The target is an LmbE family protein from Paraburkholderia. The site is a surface of helices and loops where aromatic and other nonpolar side chains lie among charged ones. The binder is a nanobody, with binding loops CDR1, CDR2 and CDR3.

Target sequence: MESNQRLLVISPHLDDAVLSCGLLLAAHPGTVVCTVFTAPPAENITTDWDRAAGFADAFEAMRTRQAEDREALGLLSALPVHLLFRDAQYHASPGADELMTALSQIVAHAKPTRVLMPLGLFHSDHVMVANACLALMRRQPATRFIAYEDVPYRRMSGVVQERLCDLAKRGYAADAPHALDVPGTTQHERMKRAALDAYRSQLRAFGPEGQASLFSPERYWQLGRDESSRHPQSA

Starting nanobody: QLQLVESGGGLVQAGGSMRLSCAASRNIGPYVMGWHRQAPGKQRELVAKILDGSTSYADSVKGRFTISRDNTKNTVYLQMNSLKVEDTAVYYCAADHILTSKEYWGQGTQVTVSS

This is the structural model for those sequences.
């Protein structure tokens, strides 16, 4: 890793950064991983996902998932930050301004040279975080923003193409997939596998067929503003 | 394998309401659940899909249909309001695994909207 690079990874849920970026994290110890949706709901409820993960209720789920995230990121020598917003299953999603303000504060403290954000595939939480990061990018011209392909959802027919089209309509360019220089070393693969295995509840929720597909290639898109959108016809 | 069973179809007058149910044989957490429909002589089309709190609807049903799920019963619902004759179709429940994209389908339930 170049000595001047400081990475910040923005993760929607407690597992997304390791699923999508675990090799990158293994190769860059000291990376800050900021996870957005980490809070339990105000009232204790039971959801389909939390039940699939083996939890009796949301309070148990979020307490346990936060601990699993700290363990997983610890195995990668990454630094967890939890923002304590509620994810969509708890029906108390944050407003866009509230989320961008929180992410701006994290960027101001971590002072990253590169921000890794979700591409924002399908799930409303992933889309919301990605869109907040796009808004933040417009206010951070010295910082490079790189989208990782969200490992969940990216195999669903048309999902990546639809998101890329949406980004273009919003005035953002996403250059063809880049494989960041992520070493293919056996050690880094073992570290990612160990970190993934620390998310025991999420492995349980994915089930046996999902577990067979967890270790997927990492894919990244370089983001920028579409220069052609700055040359409209004269009024 | 995941089994899906639809129920709740039948005959209804235009302007009426109907609720379809889809019971799954096991936990639906890792699946994007959806409703599709196939009118006579037409291709099957997506009507609605849901994962957690995320929903998506076809333009032709937006504002009239609501997809929801029961957190305790492995069951997905389609509430259909302000029904039109063009909503007449066989309605299928589908499940799409979020990591593998393997699809599972029910046998379908007939909805007939009379004028």
């Amino acid at each position: 890793m170049e000595s001047n690079q400081r990475l910040l990874v923005i993760s929607p849920h407690l597992d997304d950064a390791v699923l999508s970026c675990g090799l990158l994290l293994a190769a860059h110890p000291g990376t800050v991983v900021c996870t957005v949706f980490t809070a339990p709901p105000a009232e204790n409820i039971t959801t389909d996902w939390d039940r699939a993960a083996g939890f009796a209720d949301a309070f148990e789920a979020m307490r346990t998932r936060q601990a699993e995230d700290r363990e997983a990121l610890g195995l990668l020598s990454a630094l967890p930050v939890h923002l304590l917003f509620r994810d969509a299953q708890y029906h108390a999603s944050p407003g866009a301004d509230e989320l961008m303000t929180a992410l701006s504060q994290i960027v101001a403290h971590a002072k990253p040279t590169r921000v890794l954000m979700p591409l924002g595939l399908f799930h409303s939480d992933h889309v919301m975080v990605a869109n907040a990061c796009l808004a933040l990018m417009r206010r951070q011209p010295a910082t490079r923003f790189i989208a990782y392909e969200d490992v969940p959802y990216r195999r669903m027919s048309g999902v990546v193409q639809e998101r890329l089209c949406d980004l273009a309509k919003r005035g953002y360019a996403a250059d063809a997939p880049h494989a960041l220089d992520v070493p293919g070393t056996t050690q880094h693969e073992r570290m990612k596998r160990a970190a993934l295995d620390a998310y025991r509840s999420q492995l349980r929720a994915f089930g046996p067929e999902g577990q067979a597909s967890l270790f997927s290639p990492e894919r990244y898109w370089q983001l920028g503003r579409d220069e052609s959108s700055r040359h409209p016809q004269s009024a | 394998q995941l089994q899906l069973v639809e129920s709740g179809g039948g005959l209804v007058q235009a302007g009426g309401s109907m609720r379809l149910s889809c019971a799954a044989s096991r936990n639906i957490g890792p699946y994007v659940m959806g409703w599709h429909r196939q009118a006579p002589g037409k291709q099957r089309e997506l009507v609605a899909k849901i994962l957690d709190g995320s929903t998506s609807y076809a333009d032709s049903v937006k504002g009239r249909f609501t997809i929801s799920r029961d957190n305790t019963k492995n069951t997905v619902y389609l509430q259909m309001n302000s029904l039109k004759v063009e909503d007449t179709a066989v309605y299928y429940c589908a499940a799409d695994h979020i990591l593998t994209s393997k699809e599972y389908w029910g046998q379908g339930t007939q909805v007939t909207v009379s004028s």

Numbering runs sequentially along each chain and follows no antibody scheme. All structures and effects on binding here are computed predictions, plausible but unmeasured. Each round mutates the running best, initially the starting nanobody.

## Round 1: Position 51

L51→Y in CDR2 scores below the starting design and is dropped. Leucine lies against target F122, H123 and Y153. Tyrosine may be too bulky for this cluster of rings, but the variant cannot be placed reliably enough to tell.

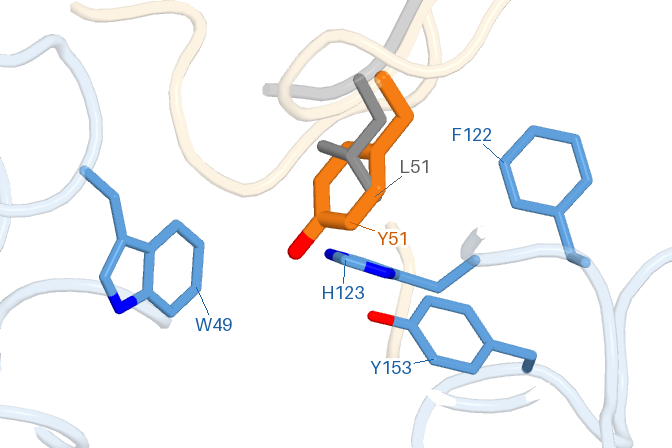
L51→Y beside target W49, F122, H123 and Y153, with the old side chain gray, the new one orange and target residues blue. Dashes in these pictures mark polar contacts in a single prediction; only those that persist from model to model count as bonds in the text.

## Round 2: Position 99

The calculation strongly favors L99→P in CDR3, which becomes the running best. Proline keeps leucine's contacts with target P152, F206 and G210, and trades V151 for L214. Its compact ring may steady the loop against this nonpolar patch. Elsewhere, target E209 gains a salt bridge with binder K102 and loses a hydrogen bond with binder Y31.

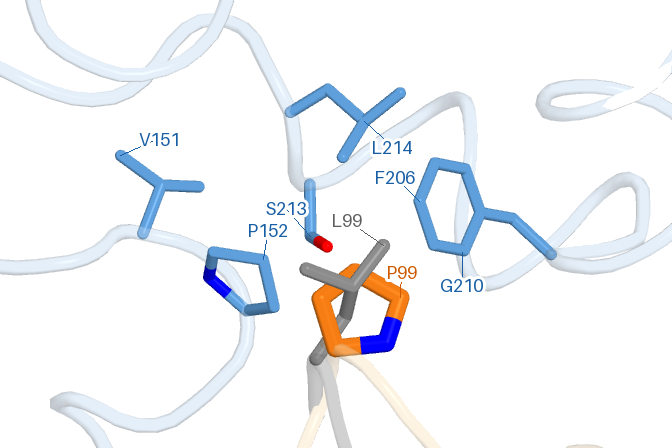
L99→P with target V151, P152, F206, G210 and L214.

## Round 3: Positions 30, 49, 51 and 54

Together, P30→A in CDR1 and K49→T, L51→M and S54→T in CDR2 score far below the running best and are discarded. Beforehand, proline touches target A52, lysine and leucine meet target F122, and serine hydrogen-bonds to target S124. The variant has no dependable modelled arrangement, so contacts cannot explain the drop.

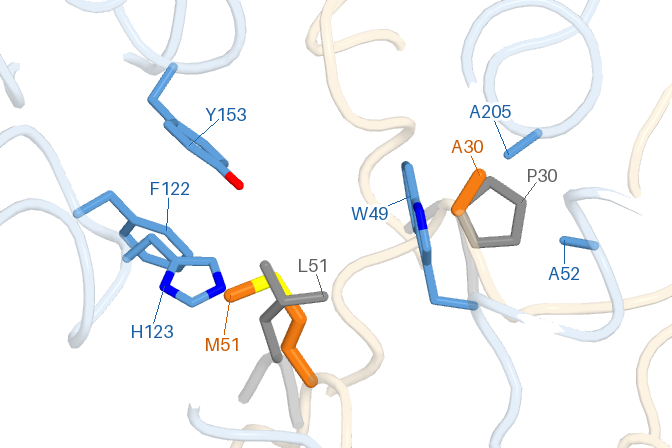
L51→M and P30→A with target W49, A52, F122, H123 and Y153.

## Round 4: Positions 29, 56, 99 and 100

G29→I in CDR1, S56→K in CDR2, and P99→L and T100→S in CDR3 score above the running best, and all are carried forward. Isoleucine rests on target D48, W49 and A52, a helix that glycine only grazes. Lysine forms a salt bridge with target E162 where serine had no lasting partner, and binder S100 adds a hydrogen bond to target E209.

Leucine 99 recovers its original contacts. Since proline was strongly favored there on its own, the other mutations may be compensating for its removal.

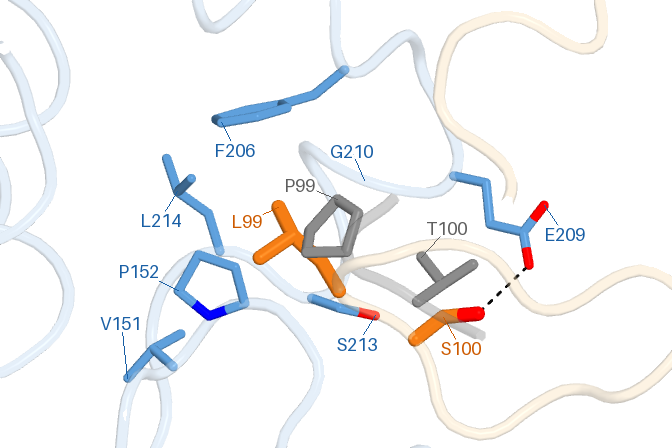
P99→L and T100→S with target V151, P152, F206, E209 and G210.

## Round 5: Positions 54, 97, 99 and 100

The combination of S54→M, H97→F, L99→G and S100→T is strongly disfavored and set aside. It replaces three hydrogen-bonding binder residues: S54 bonds to target S124, H97 to the backbone of target F206 and G210, and S100 to target E209. Glycine also removes a nonpolar side chain. Any of these could matter, and the new complex is too uncertain to interpret.

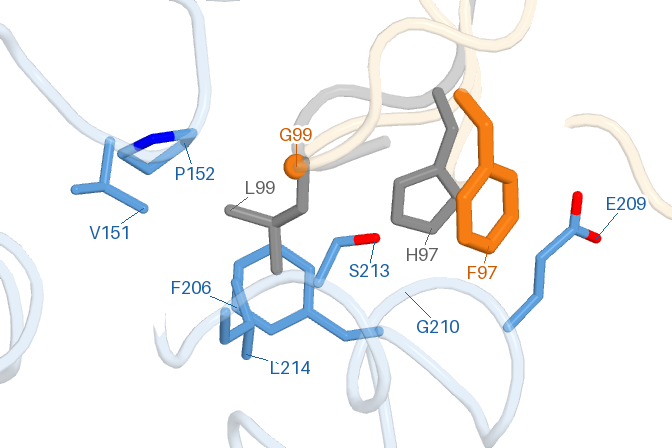
L99→G and H97→F with target P152, F206, E209 and G210.

## Round 6: Position 100

S100→D scores below the running best, so serine stays. A hydroxyl that hydrogen-bonds to target E209 gives way to a negative charge beside that glutamate, making repulsion the likely cost. Binder L99 gains contacts, but binder H97 and I98 lose hydrogen bonds to the target backbone.

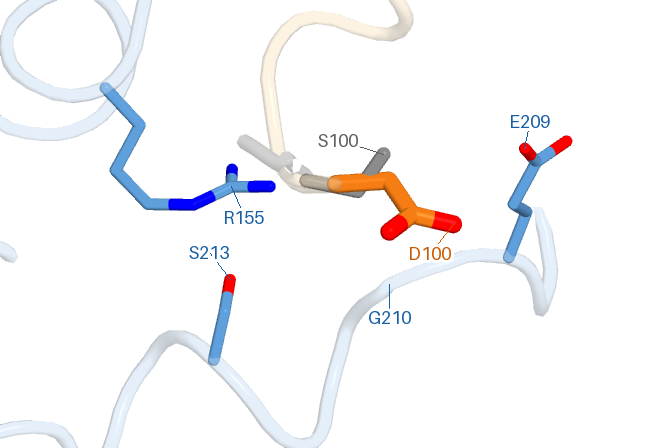
S100→D with target R155, E209, G210 and S213.

## Round 7: Positions 51 and 98

Pairing L51→Y with I98→L in CDR3 scores far below the running best, and neither is kept. Tyrosine retains target F122 and Y153 and adds H123. Leucine 98 still meets target Y153 and F206, but loses target W49 and the backbone hydrogen bond to Y153. Tyrosine was already disfavored alone, so both mutations may contribute.

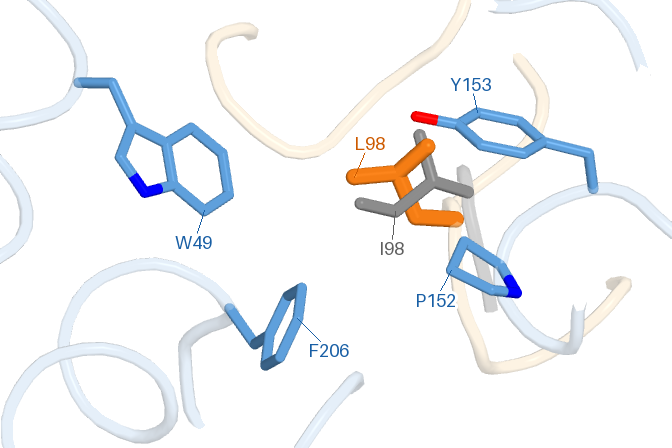
I98→L with target W49, P152, Y153 and F206.

## Round 8: Positions 31 and 98

Y31→M in CDR1 with I98→L scores about level with the running best, which stands. Methionine gives up tyrosine's hydrogen bond to target E209 and finds no stable partner. Leucine keeps isoleucine's packing against target W49, Y153 and F206, without the backbone bond. The contacts do not readily explain why these losses cost so little.

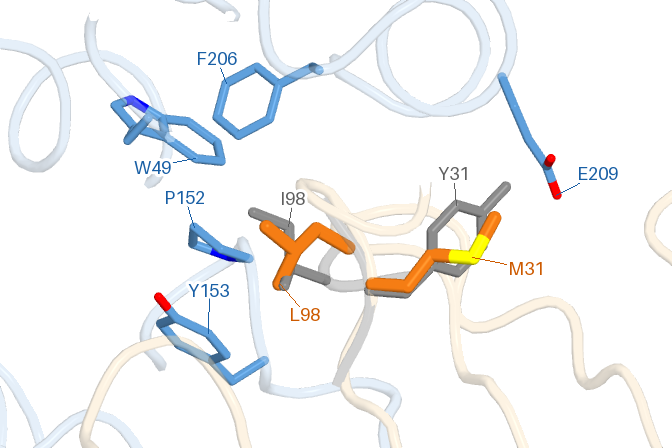
I98→L and Y31→M with target W49, Y153, F206 and E209.

## Round 9: Position 98

On its own, I98→L is disfavored by the calculation, and isoleucine remains. Again the packing partners persist while the backbone hydrogen bond to target Y153 disappears. Isoleucine branches at the beta carbon, next to the backbone, and leucine one carbon farther out, so they may favor different loop shapes. Round 8 suggests that the penalty depends on the surrounding sequence.

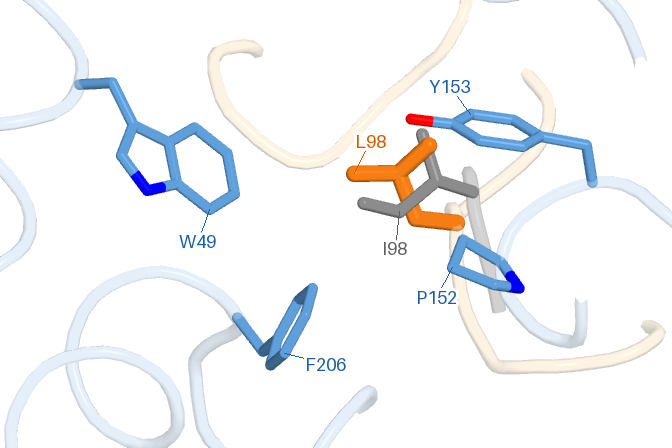
I98→L among target W49, P152, Y153 and F206.

## Round 10: Positions 30, 31, 32 and 101

P30→A, Y31→R and V32→E in CDR1, with S101→A in CDR3, score below the running best and are dropped. Arginine forms a salt bridge with target E209, while binder R26 loses its own. Both alanines keep the earlier packing partners. Valine lies against target F122 and M156, whereas glutamate only brushes M156. A charge may suit that nonpolar patch poorly, though it is not tested alone.

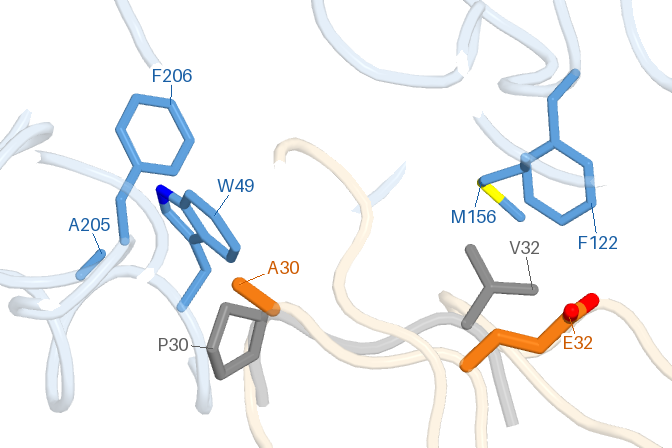
P30→A and V32→E with target W49, F122, M156 and F206.

## Round 11: Positions 51 and 99

The calculation strongly disfavors L51→F with L99→Y, and both leucines stay. Each ring touches more of the target: phenylalanine adds target W49 and H123, and tyrosine adds target L19, S213 and L214. However, binder I98 loses both its packing and its backbone bond with target Y153. The extra bulk may displace CDR3, costing more than the new contacts return.

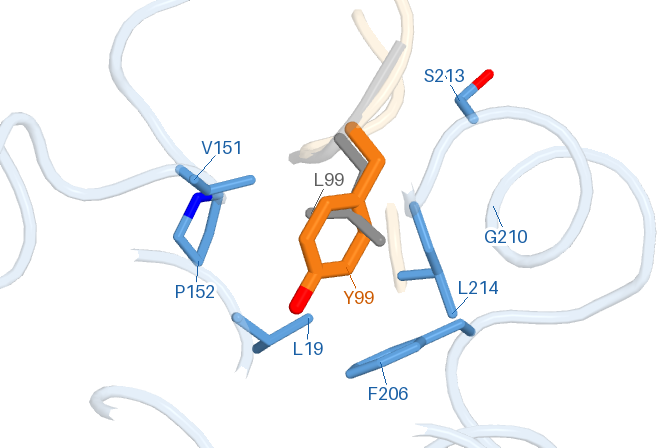
L99→Y with target L19, V151, P152, F206, S213 and L214.

## Round 12: Positions 29 and 97

I29→G with H97→F scores far below the running best and is discarded. Glycine gives up isoleucine's packing on target D48, W49 and A52. Phenylalanine sits against target F206, E209 and G210, but lacks the ring nitrogens that let histidine hydrogen-bond to the target backbone. Either loss could account for the result.

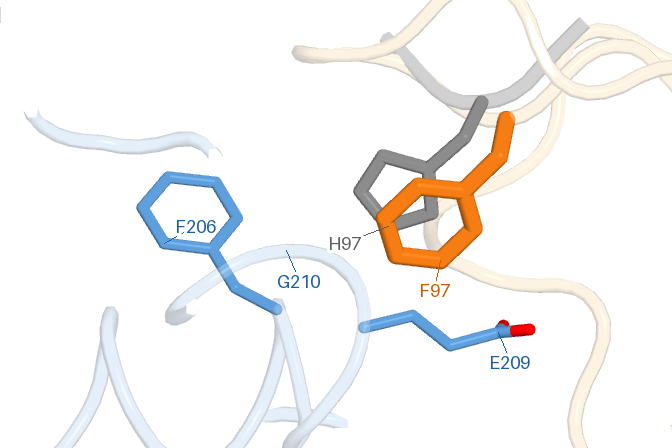
H97→F with target F206, E209 and G210.

## Round 13: Positions 96 and 103

D96→F and E103→T, both in CDR3, are favored and give the new running best. Aspartate scarcely reaches target M156, whereas phenylalanine lies against both R155 and M156, whose long side chains suit an aromatic ring. Position 103 makes little contact before or after. The new packing plausibly helps, though removing two negative charges may too. Binder I98 loses its backbone bond to target Y153, so that bond appears dispensable here.

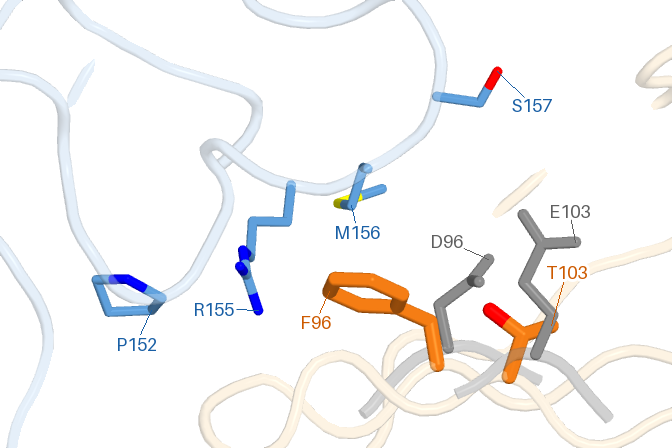
D96→F and E103→T with target P152, R155, M156 and S157.

## Round 14: Positions 96 and 98

F96→Y with I98→E is strongly disfavored, leaving the running best unchanged. Tyrosine preserves the packing and adds a hydrogen bond to the backbone of target M156. Glutamate hydrogen-bonds to target Y153 but loses isoleucine's contact with target P152. Shielding its charge from water against target Y153 and F206 is the likelier cost, although the mutations are not separated.

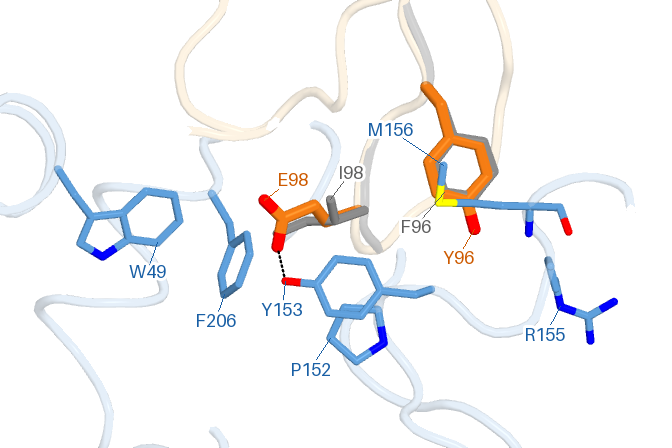
I98→E and F96→Y with target P152, Y153, R155, M156 and F206.

## Round 15: Positions 50 and 98

I50→L in CDR2 with I98→V is neither favored nor disfavored, and the running best stands. Either residue at 50 only skims target F122. Valine keeps target P152 and F206 while losing Y153. Like isoleucine it is nonpolar and beta-branched, which may explain the tolerance.

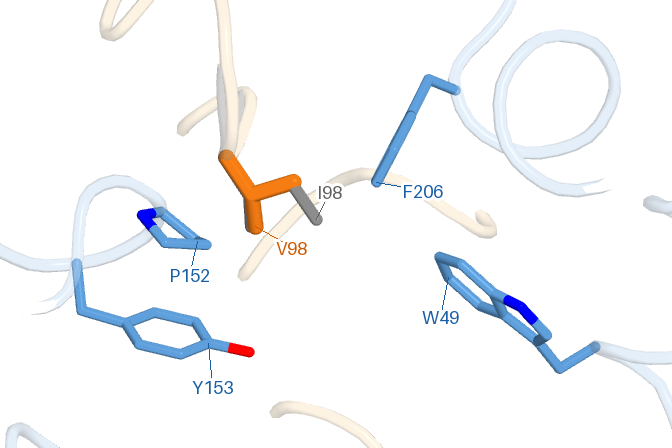
I98→V with target W49, P152, Y153 and F206.

## What the target wants

The overall best is the design from round 13, which scores far above the start and carries G29→I, S56→K, D96→F, T100→S and E103→T.

Final nanobody: QLQLVESGGGLVQAGGSMRLSCAASRNIIPYVMGWHRQAPGKQRELVAKILDGSTKYADSVKGRFTISRDNTKNTVYLQMNSLKVEDTAVYYCAAFHILSSKTYWGQGTQVTVSS

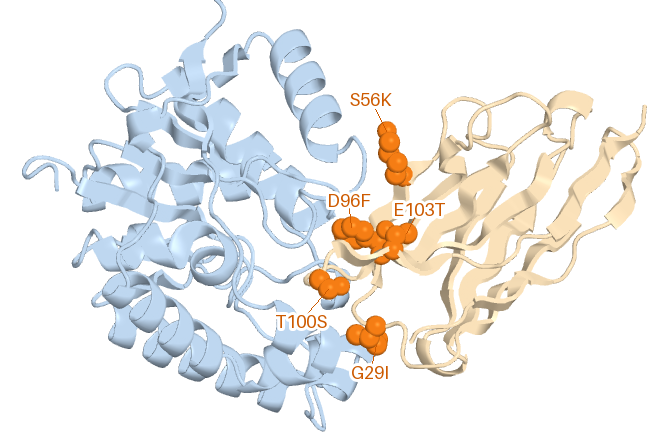
The final complex, with the target pale blue, the binder pale orange and side chains that differ from the start as orange spheres.

The predictions favor a CDR3 that fits compact nonpolar residues against target P152, Y153 and F206. That means a beta-branched side chain at binder position 98 and leucine or proline at 99, where proline scores far higher in the only isolated comparison. Beside them, the best design uses binder H97 to hydrogen-bond to the target backbone and binder S100 to bond to target E209.

Evidence from grouped mutations also favors binder I29 against the helix bearing target W49, binder F96 against target R155 and M156, and binder K56 opposite target E162. Binder V32 and L51 cover target F122, while binder S54 supplies a small hydrogen-bonding partner for target S124.

The predictions disfavor aspartate at binder position 100 and tyrosine at 51. Less certainly, they argue against acids at 32 and 98, phenylalanine at 51 or 97, and glycine or tyrosine at 99. They appear to reward matching shape and charge more than simply touching more of the target.